# Changing a minibinder against ribosome-binding factor A

The target is ribosome-binding factor A from Chloroflexota.

Target sequence: MVDFRLEKFNNTLKKIIGESISNLEDYSYFSMISIMRVETSKDLSYSKVYVSVFEESSKKSEEIILRLNDNSFYFQKMISSKIRTSRIPKIKFFIDKSSEFQREIDELIDEVYFEK

Starting binder: SKEETLEELEEKMKEFRETLIELMKNFRKSSSSGAYDDSVANREEAQKEFLEELREIVAEFKEEIAAQ

Modelled complex:
Amino acid sequence: MVDFRLEKFNNTLKKIIGESISNLEDYSYFSMISIMRVETSKDLSYSKVYVSVFEESSKKSEEIILRLNDNSFYFQKMISSKIRTSRIPKIKFFIDKSSEFQREIDELIDEVYFEK
Amino acid sequence: SKEETLEELEEKMKEFRETLIELMKNFRKSSSSGAYDDSVANREEAQKEFLEELREIVAEFKEEIAAQ
């Protein structure tokens, strides 16, 4: 079980990051994702941000993740503006491919986008 | 004609995507409301509700395509 203090920090980051996505100029490109959880190292040096992706292919999903990671500095800036902390973690986005939620999404989306 | 059928399918796919985007907006709102209410149980309930709605949207889309 993670430290309750760190879990509260993660929940705050999740909220800030989720709200910050809607302010990106390419917001419609990111409309098919949701932030699921944040895991931050104990020294606050980095945070892993896990997202669910609702896209037709793993290629499109990977492109979204690459685009999010290209904006990692923007997310650090937004975190810095909203909370006072001596250290702002480096941010990296991942798809949680092992989650049952993501797998159920992928199965349902495949039913819509199957090929002949 | 085959071209007209493909255009109809593309329009229905666009409608599906737009419906999914709206569902996503609602899901994100329920996940972020009350920052202190992000427990495991609340996340699982929001996910369950989302999957139920997604299944309904997919089923409706498949019925529309089958009716063509």
């Amino acid at each position: 079980m993670v430290d309750f203090r760190l879990e509260k920090f993660n929940n705050t980051l999740k909220k800030i990051i989720g709200e910050s996505i809607s302010n990106l100029e390419d917001y419609s490109y990111f409309s098919m994702i949701s932030i699921m959880r944040v895991e931050t190292s104990k020294d606050l040096s980095y945070s892993k941000v896990y997202v669910s992706v609702f896209e037709e292919s793993s290629k499109k999903s990977e492109e979204i993740i690459l685009r999010l990671n290209d904006n990692s500095f923007y997310f650090q800036k937004m975190i810095s503006s909203k909370i006072r902390t001596s250290r702002i973690p480096k941010i990296k986005f991942f798809i949680d491919k092992s989650s049952e939620f993501q797998r159920e999404i992928d199965e349902l989306i495949d039913e819509v986008y199957f090929e002949k | 004609s085959k071209e007209e059928t493909l255009e109809e399918l593309e329009e229905k796919m666009k409608e599906f995507r737009e419906t999914l985007i709206e569902l996503m907006k609602n899901f994100r709102k329920s996940s972020s409301s009350g920052a202190y209410d992000d427990s495991v149980a609340n996340r699982e309930e929001a996910q369950k509700e989302f999957l139920e709605e997604l299944r309904e949207i997919v089923a409706e889309f498949k019925e529309e395509i089958a009716a063509q």

Every structure here is computed, as is every judgment of whether a change strengthens, weakens or preserves binding.

## p.Arg43Lys + p.Leu51Lys + p.Phe61Ala

Think of this candidate as a large predicted downgrade from the starting design, which remains the current lead. It has no reliable pose. In the lead, the binder's second helix sets Leu51 against target Phe101 and Glu104, and Phe61 against target Val112, while Arg43 only grazes the target. Charging the leucine site and truncating the ring plausibly sacrifice hydrophobic packing.

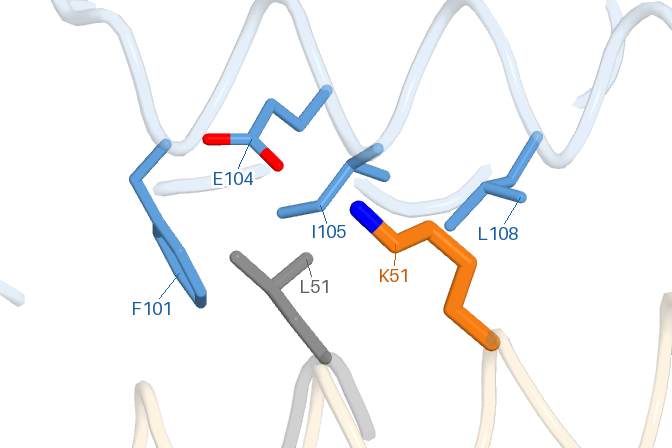
p.Leu51Lys near target Phe101, Glu104, Ile105 and Leu108, with the old side chain gray, the new one orange and target residues blue. Only one of the repeated predictions is pictured each time, with dashes for its possible hydrogen bonds; the text follows the consensus of the predictions, so the two can differ.

## p.Arg17Lys + p.Gln47Glu + p.Ala59Lys

The predicted annotation for these changes is affinity-reducing, and they are dropped. On the binder's first helix, Arg17 lies against target Met32 and forms a salt bridge with target Glu55. Lysine keeps the charge but meets target Tyr113 instead. Binder position 47 still touches target Met36 and Phe101, and 59 stays clear, so the lost bridge is the likeliest cost.

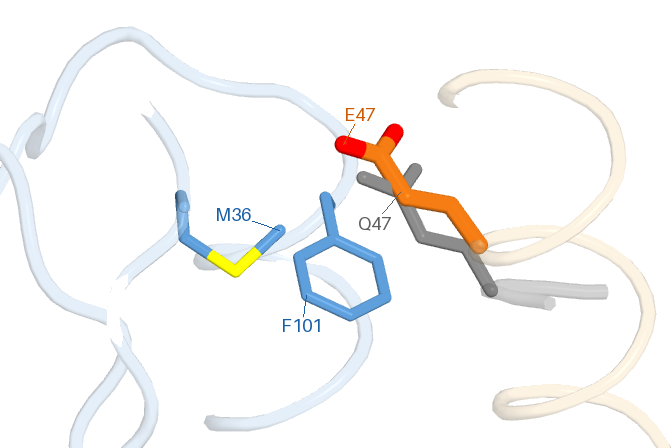
p.Gln47Glu beside target Met36 and Phe101.

## p.Arg17Glu + p.Ala35Val + p.Arg55Ile

In this model, the trio appears to leave the binder far worse at binding, so the lead stands. No convincing complex forms. Binder Arg17 and Arg55 had paired with target Glu55 and Glu104; glutamate would repel the former, and isoleucine cannot bridge to the latter. Binder Ala35 only brushed target Asn11, making it a less obvious suspect.

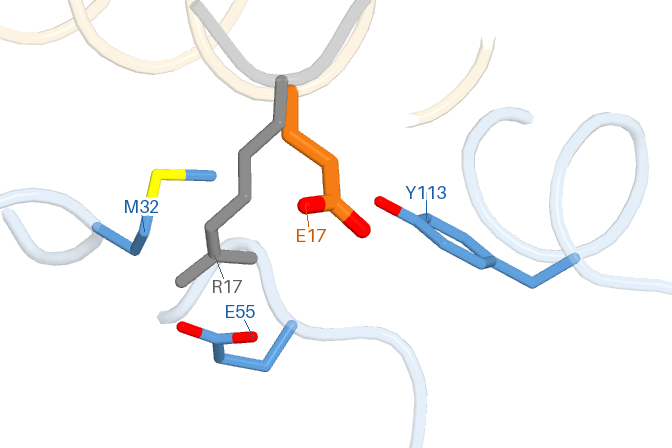
p.Arg17Glu near target Met32, Glu55 and Tyr113.

## p.Arg17Phe + p.Arg28Val + p.Asp38Gln + p.Phe50Ile

Following these changes, the complex is predicted to be much less stable, and none is kept. The pose is uncertain, but much is at stake. Binder Arg17 and Asp38 give up the charges that paired with target Glu55 and Lys14. Valine cannot reproduce binder Arg28's hydrogen bonds to target Tyr27 and the backbone of Ser31 and Ile33. Binder Phe50 also surrenders the ring that lay against target Phe54, Phe101 and Ile105.

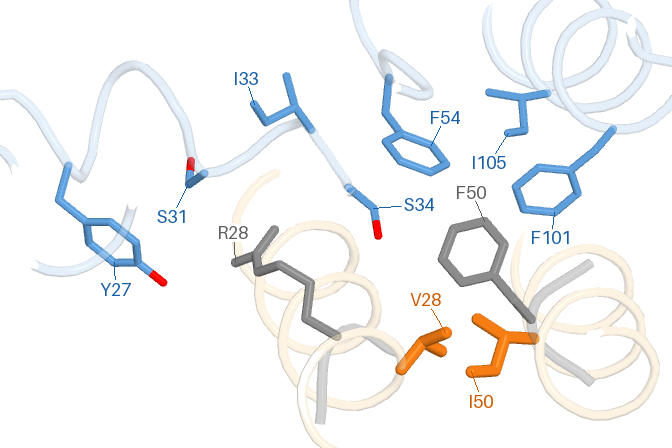
p.Arg28Val and p.Phe50Ile near target Tyr27, Ser31, Ile33, Phe54, Phe101 and Ile105.

## p.Phe61Tyr

Versus the current lead, p.Phe61Tyr is predicted to be the stronger binder, and it takes over. The ring still rests on target Val112, but the pose moves. Binder Lys2 now reaches target Val112 and Tyr113, while binder Met13, Phe16 and Met24 lose their contacts with target Tyr113, Val112 and Ile33, respectively. The added hydroxyl has no evident partner, so the gain may come from this repositioning.

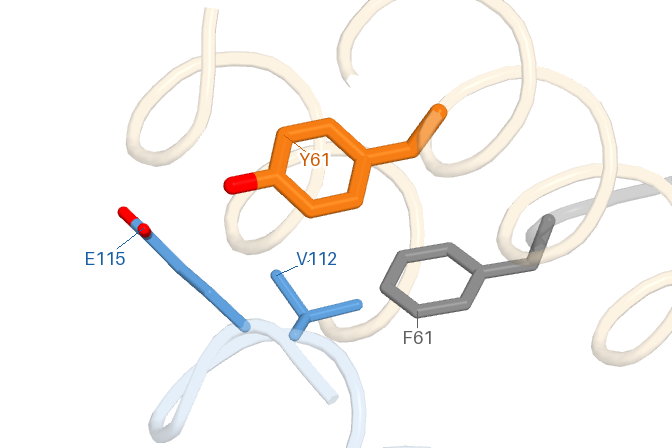
p.Phe61Tyr near target Val112 and Glu115.

## p.Leu20Val

The computed verdict on p.Leu20Val is reduced binding, so leucine stays. Binder Leu20 spans target Met32 and Phe54, whereas the shorter valine reaches only Met32. Neighboring binder Arg17 also lets go of target Phe54. In this pose, the position seems to need leucine's reach.

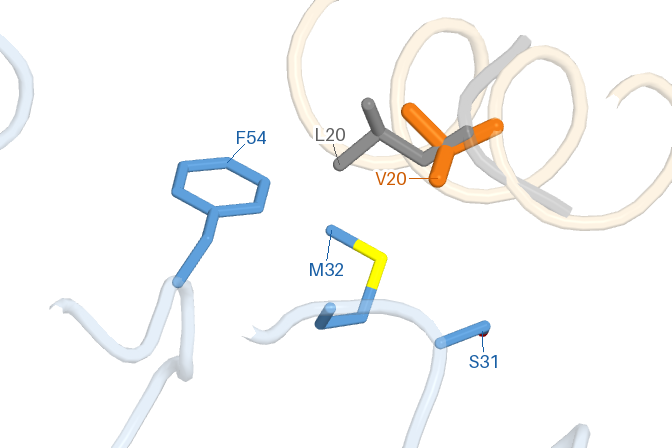
p.Leu20Val beside target Ser31, Met32 and Phe54.

## p.Met13Tyr + p.Thr19Ala + p.Arg43Ser + p.Gln47Lys

Think of this set as a predicted downgrade, which is not carried forward. Binder position 13 trades packing on target Phe54 and Ile109 for packing and a hydrogen bond with Tyr113. In the current lead, binder Arg43 hydrogen-bonds to target Ser34 and the backbone of Ser31 and Met32; serine loses all of this. Binder Lys47 adds target Met36, and position 19 stays clear. The losses apparently outweigh the gains.

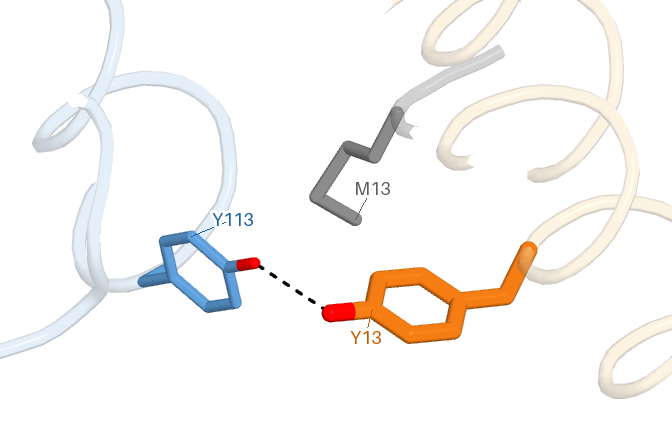
p.Met13Tyr beside target Tyr113.

## p.Lys2Arg + p.Leu6Tyr + p.Arg43Asp + p.Leu54Tyr

The predicted annotation here is strongly affinity-reducing, and the lead is unchanged. The candidate cannot be placed with confidence. Binder Lys2 and Leu6 had rested on target Val112 and Tyr113, and binder Leu54 on target Ile105 and Leu108. Tyrosines may crowd those leucine sites, and aspartate cannot donate the hydrogen bonds that binder Arg43 offered the target backbone.

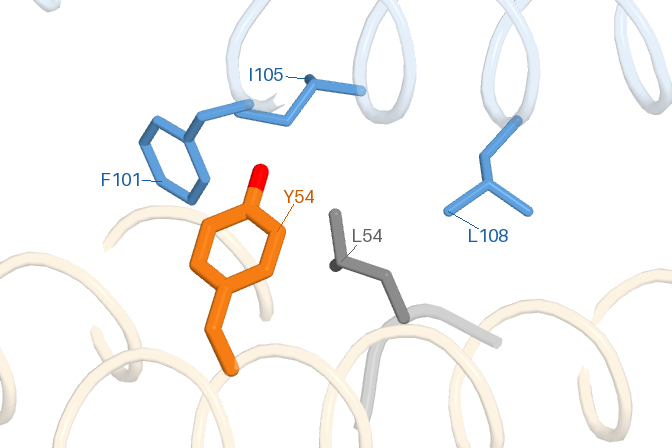
p.Leu54Tyr near target Phe101, Ile105 and Leu108.

## p.Met13Lys + p.Arg43Ser + p.Gln47Glu + p.Phe50Leu

In this model, the combination appears to leave the binder much worse at binding, and it is discarded. Binder Lys13 abandons methionine's hydrophobic partners, and Leu50 keeps target Phe101 but loses Phe54 and Ile105. The pose shifts, pulling binder Lys2 off the target. Binder Ser43 finds a hydrogen bond to target Lys14 and Glu47 picks up target Met36, probably too little to repay the lost packing.

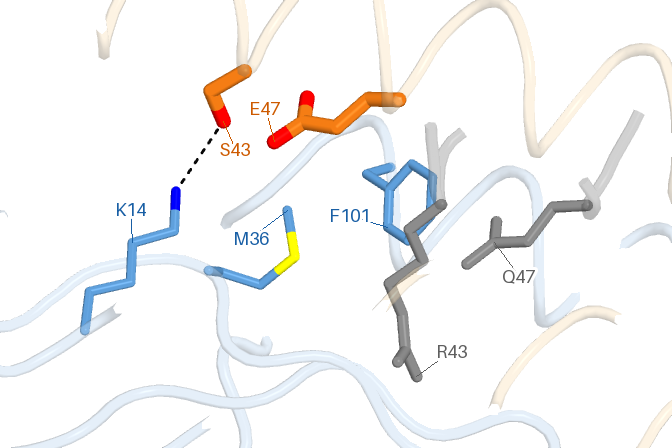
p.Arg43Ser and p.Gln47Glu near target Lys14, Met36 and Phe101.

## p.Leu20Asn + p.Phe27Met + p.Arg28Lys + p.Leu54Met

Following these changes, the modelled complex is far less stable, so the lead holds. Polar Asn20 on the binder slips off target Phe54 and only skims Met32, while binder Met54 hardly reaches target Ile105 and Leu108. Binder Met27 loses target Glu19, though Lys28 preserves arginine's contacts. Loosening hydrophobic contacts on both helices is the likely problem.

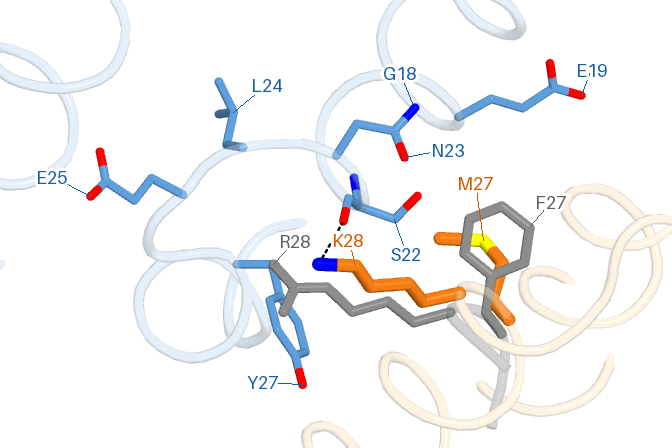
p.Arg28Lys and p.Phe27Met near target Glu19, Ser22 and Tyr27.

## p.Leu9Ile + p.Leu20Val + p.Asp37Val

Versus the current lead, this variant is predicted to be a far weaker binder and is set aside. Binder Ile9 keeps leucine's contact with target Ile109, but Val20 again misses target Phe54. Removing binder Asp37 also breaks a salt bridge to target Lys15, which may explain why this fares worse than p.Leu20Val alone.

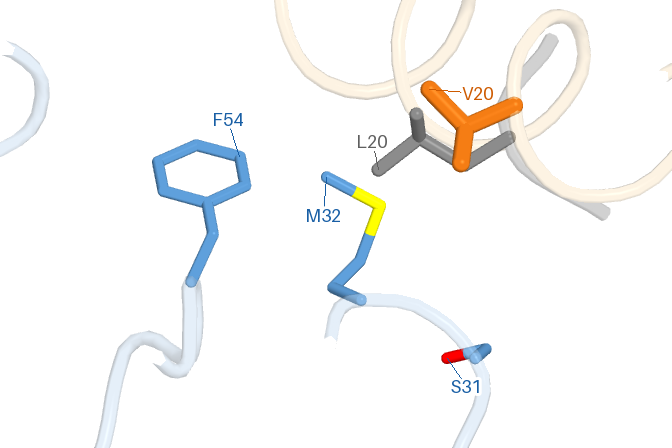
p.Leu20Val near target Ser31, Met32 and Phe54.

## p.Ser32Thr

The computed verdict on p.Ser32Thr is essentially unchanged binding, and the lead keeps its serine. Neither side chain holds a lasting contact with the target, so the extra methyl has little to act on. Binder Ile21 gains a contact with target Ser31, to no clear effect.

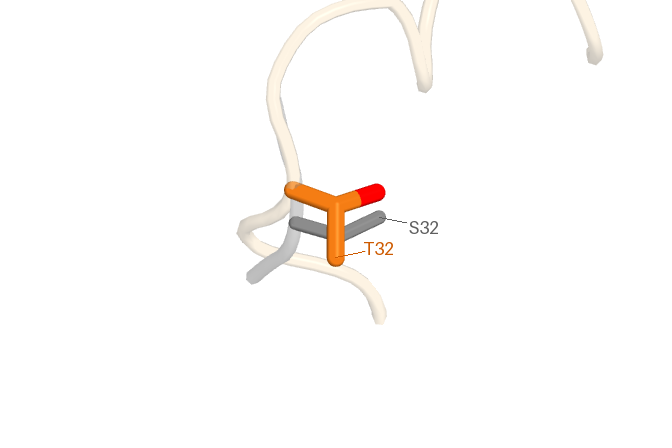
p.Ser32Thr, with no target residue close enough to draw.

## p.Met13Leu + p.Leu20Val + p.Ile21Arg

Think of this trio as a predicted upgrade, making it the current lead. Binder Arg21 keeps isoleucine's contact with target Met32 and adds a hydrogen bond to target Ser31. The pose shifts: binder Leu13 moves from target Phe54 and Ile109 to Tyr113, and binder Phe16 settles on target Val112 and Tyr113 as Lys2 withdraws.

Binder Val20 now reaches both target Met32 and Phe54. Its earlier shortfall therefore seems to depend on the pose, although no single change can claim this gain.

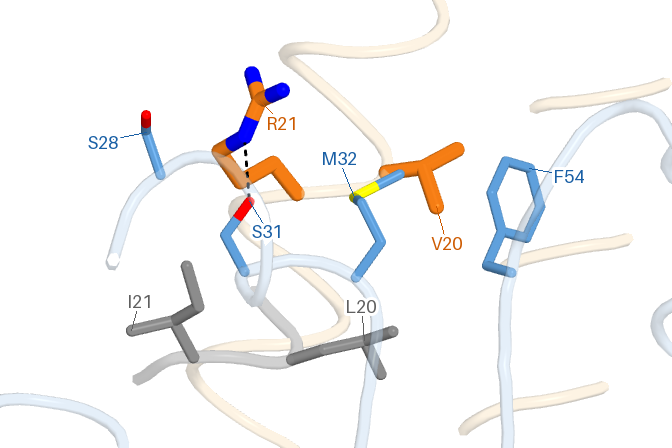
p.Ile21Arg and p.Leu20Val near target Ser28, Ser31, Met32 and Phe54.

## p.Phe16Ala + p.Val20Ala + p.Leu51Val

The predicted annotation for this candidate is sharply affinity-reducing, and it is dropped. No dependable pose emerges. Binder Phe16 had covered target Phe54, Val112 and Tyr113; binder Val20, target Met32 and Phe54; and binder Leu51, target Phe101 and Glu104. Shrinking them together probably hollows out the interface.

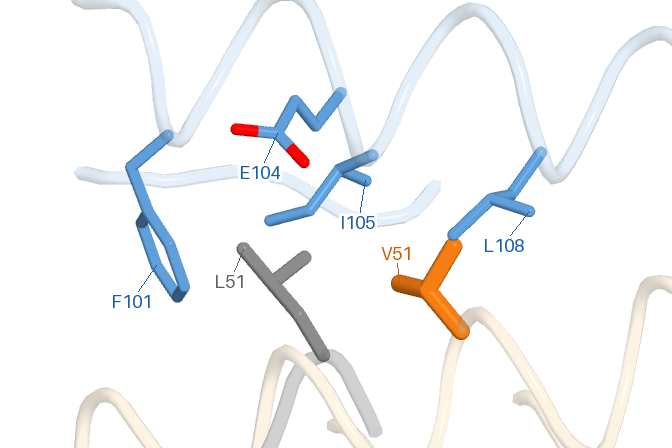
p.Leu51Val near target Phe101, Glu104, Ile105 and Leu108.

## p.Glu44Gln

In this model, p.Glu44Gln appears to leave the binder far worse at binding, so glutamate stays. Neither side chain steadily touches the target, yet the pose shifts. Binder Leu13 and Phe16 leave target Tyr113, Phe16 also leaves target Val112, and binder Lys2 and Thr5 move in. The local contacts do not explain why removing this charge has such an effect.

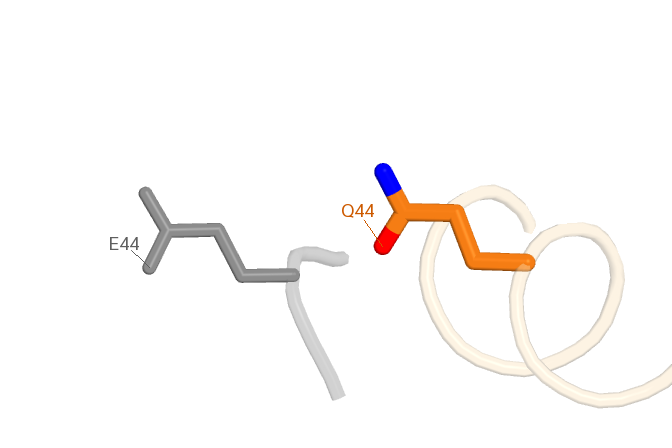
p.Glu44Gln, with no target residue within drawing range.

## p.Phe16Leu + p.Arg55Lys + p.Val58Leu + p.Ile65Phe

Following these changes, the complex is predicted to be much less stable, and the lead survives. There is no trustworthy pose to inspect. The swaps look conservative, but binder Phe16 loses its ring, and lysine may not reproduce binder Arg55's bridge to target Glu104. Binder Val58 sat against target Leu108, Glu111 and Val112, with binder Ile65 just grazing Val112, so larger replacements may not fit.

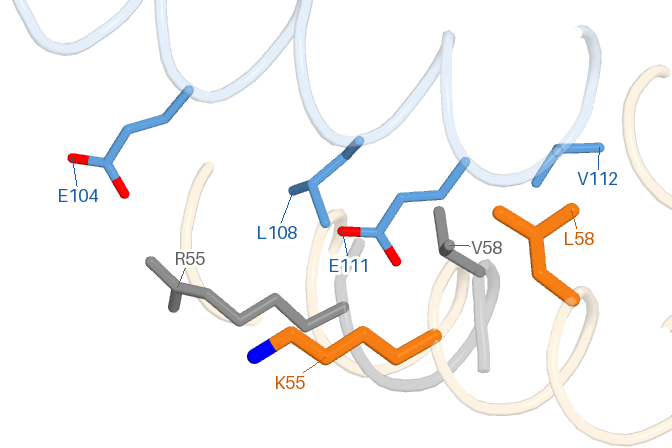
p.Val58Leu and p.Arg55Lys near target Glu104, Leu108, Glu111 and Val112.

## p.Leu51Phe + p.Arg55His + p.Ile65Tyr

Versus the current lead, this variant is computed to bind much more weakly and is not kept. Binder Phe51 extends its packing to target Ile105 and Leu108, and Tyr65 hydrogen-bonds to target Glu115. However, binder His55 loses the salt bridge to target Glu104, and the pose shifts much as with p.Glu44Gln, taking binder Leu13 and Phe16 off target Tyr113. The new contacts apparently cannot compensate.

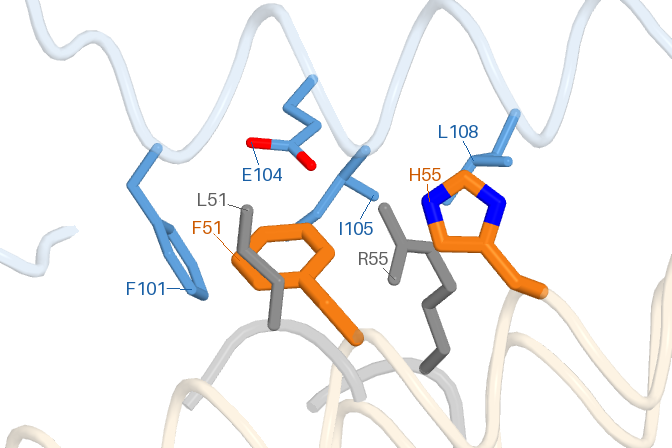
p.Leu51Phe and p.Arg55His beside target Phe101, Glu104, Ile105 and Leu108.

## p.Leu9Ile + p.Ser32Thr + p.Tyr36Gln + p.Glu45Gln

The computed verdict on this set is improved binding, and it becomes the current lead. Binder positions 9, 36 and 45 have no persistent target contact before or after. Binder Thr32 brushes target Glu19 as well as Lys15, but that change was neutral alone in an earlier lead. The contacts leave this gain unexplained.

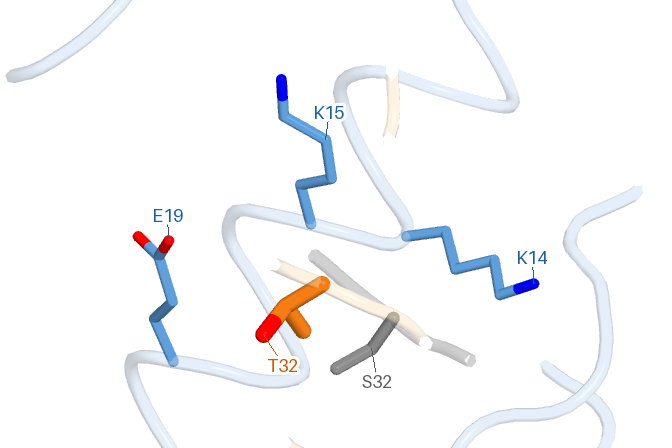
p.Ser32Thr near target Lys14, Lys15 and Glu19.

## p.Ser31Met + p.Gly34Ala + p.Gln47Lys

Think of these changes as a predicted upgrade, and all are kept. Binder Met31 reaches target Met36, which serine did not, while Lys47 retains glutamine's contacts with target Met36 and Phe101. Binder Ala34 makes no steady contact but may firm up the helix.

Elsewhere, binder Arg17 gains a hydrogen bond to target Tyr113, and binder Thr32 and Ala35 settle against target Lys15 and Lys14. Some contacts go, including binder Asp38's bridge to target Lys14 and binder Phe16's packing on target Tyr113. The new methionine contact is an appealing explanation, but it is never tested alone.

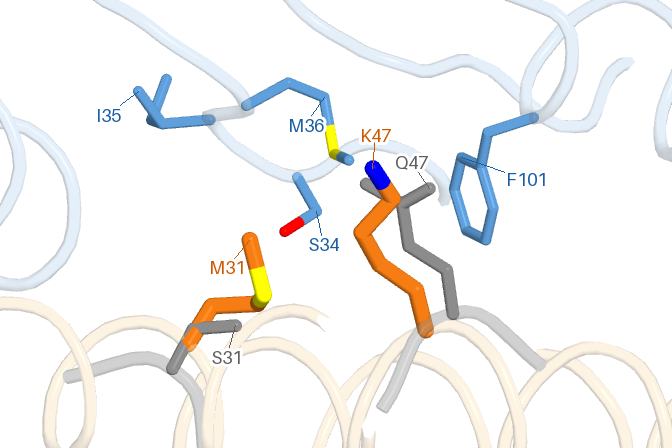
p.Gln47Lys and p.Ser31Met near target Ser34, Ile35, Met36 and Phe101.

## What this target wants from a binder

That last candidate is the best overall, with a confidently modelled interface and far better predicted binding than the start.

Final binder: SKEETLEEIEEKLKEFRETVRELMKNFRKSMTSAAQDDSVANREQAKKEFLEELREIVAEYKEEIAAQ

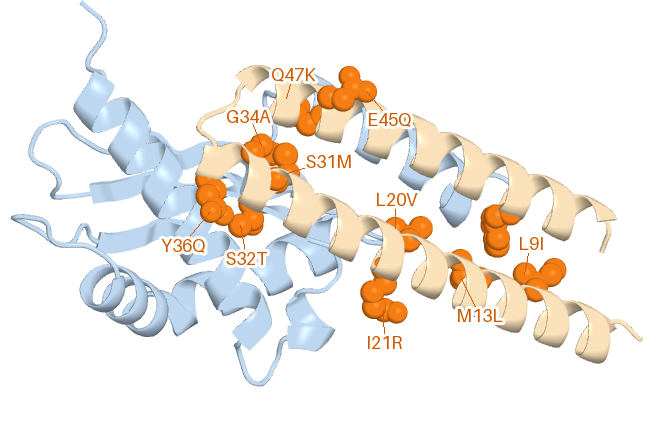
The whole final complex, with the target pale blue, the binder pale orange and side chains that differ from the start as orange spheres.

The predictions favor a hydrophobic face across both binder helices. On the first, Leu13, Phe16, Val20 and Met24 cover target Tyr113, Val112, Phe54, Met32 and Ile33, while binder Phe27 and Met31 meet target Met36. On the second, Phe50, Leu51, Leu54, Val58 and Tyr61 follow the target helix from Phe101 to Val112. Of the changes kept, only tyrosine at 61 shows a predicted benefit on its own.

Around that face, the favored design uses long, basic side chains. Binder Arg17, Arg55 and Lys62 pair with target Glu55, Glu104 and Glu111/Glu115, respectively, and binder Arg21 and Arg28 hydrogen-bond around target Ser31. In the binder's loop, acidic Asp38 meets target Lys8.

The predictions argue against replacing binder Arg17 or Arg55, stripping the rings from Phe16 or Phe50, or putting polar groups at 20 and 51, though that evidence comes from combined changes. They also favor keeping binder Glu44, despite its lack of steady contact. Finally, the preferred size depends on the pose: valine at binder position 20 appears in a predicted improvement only when it can reach target Phe54.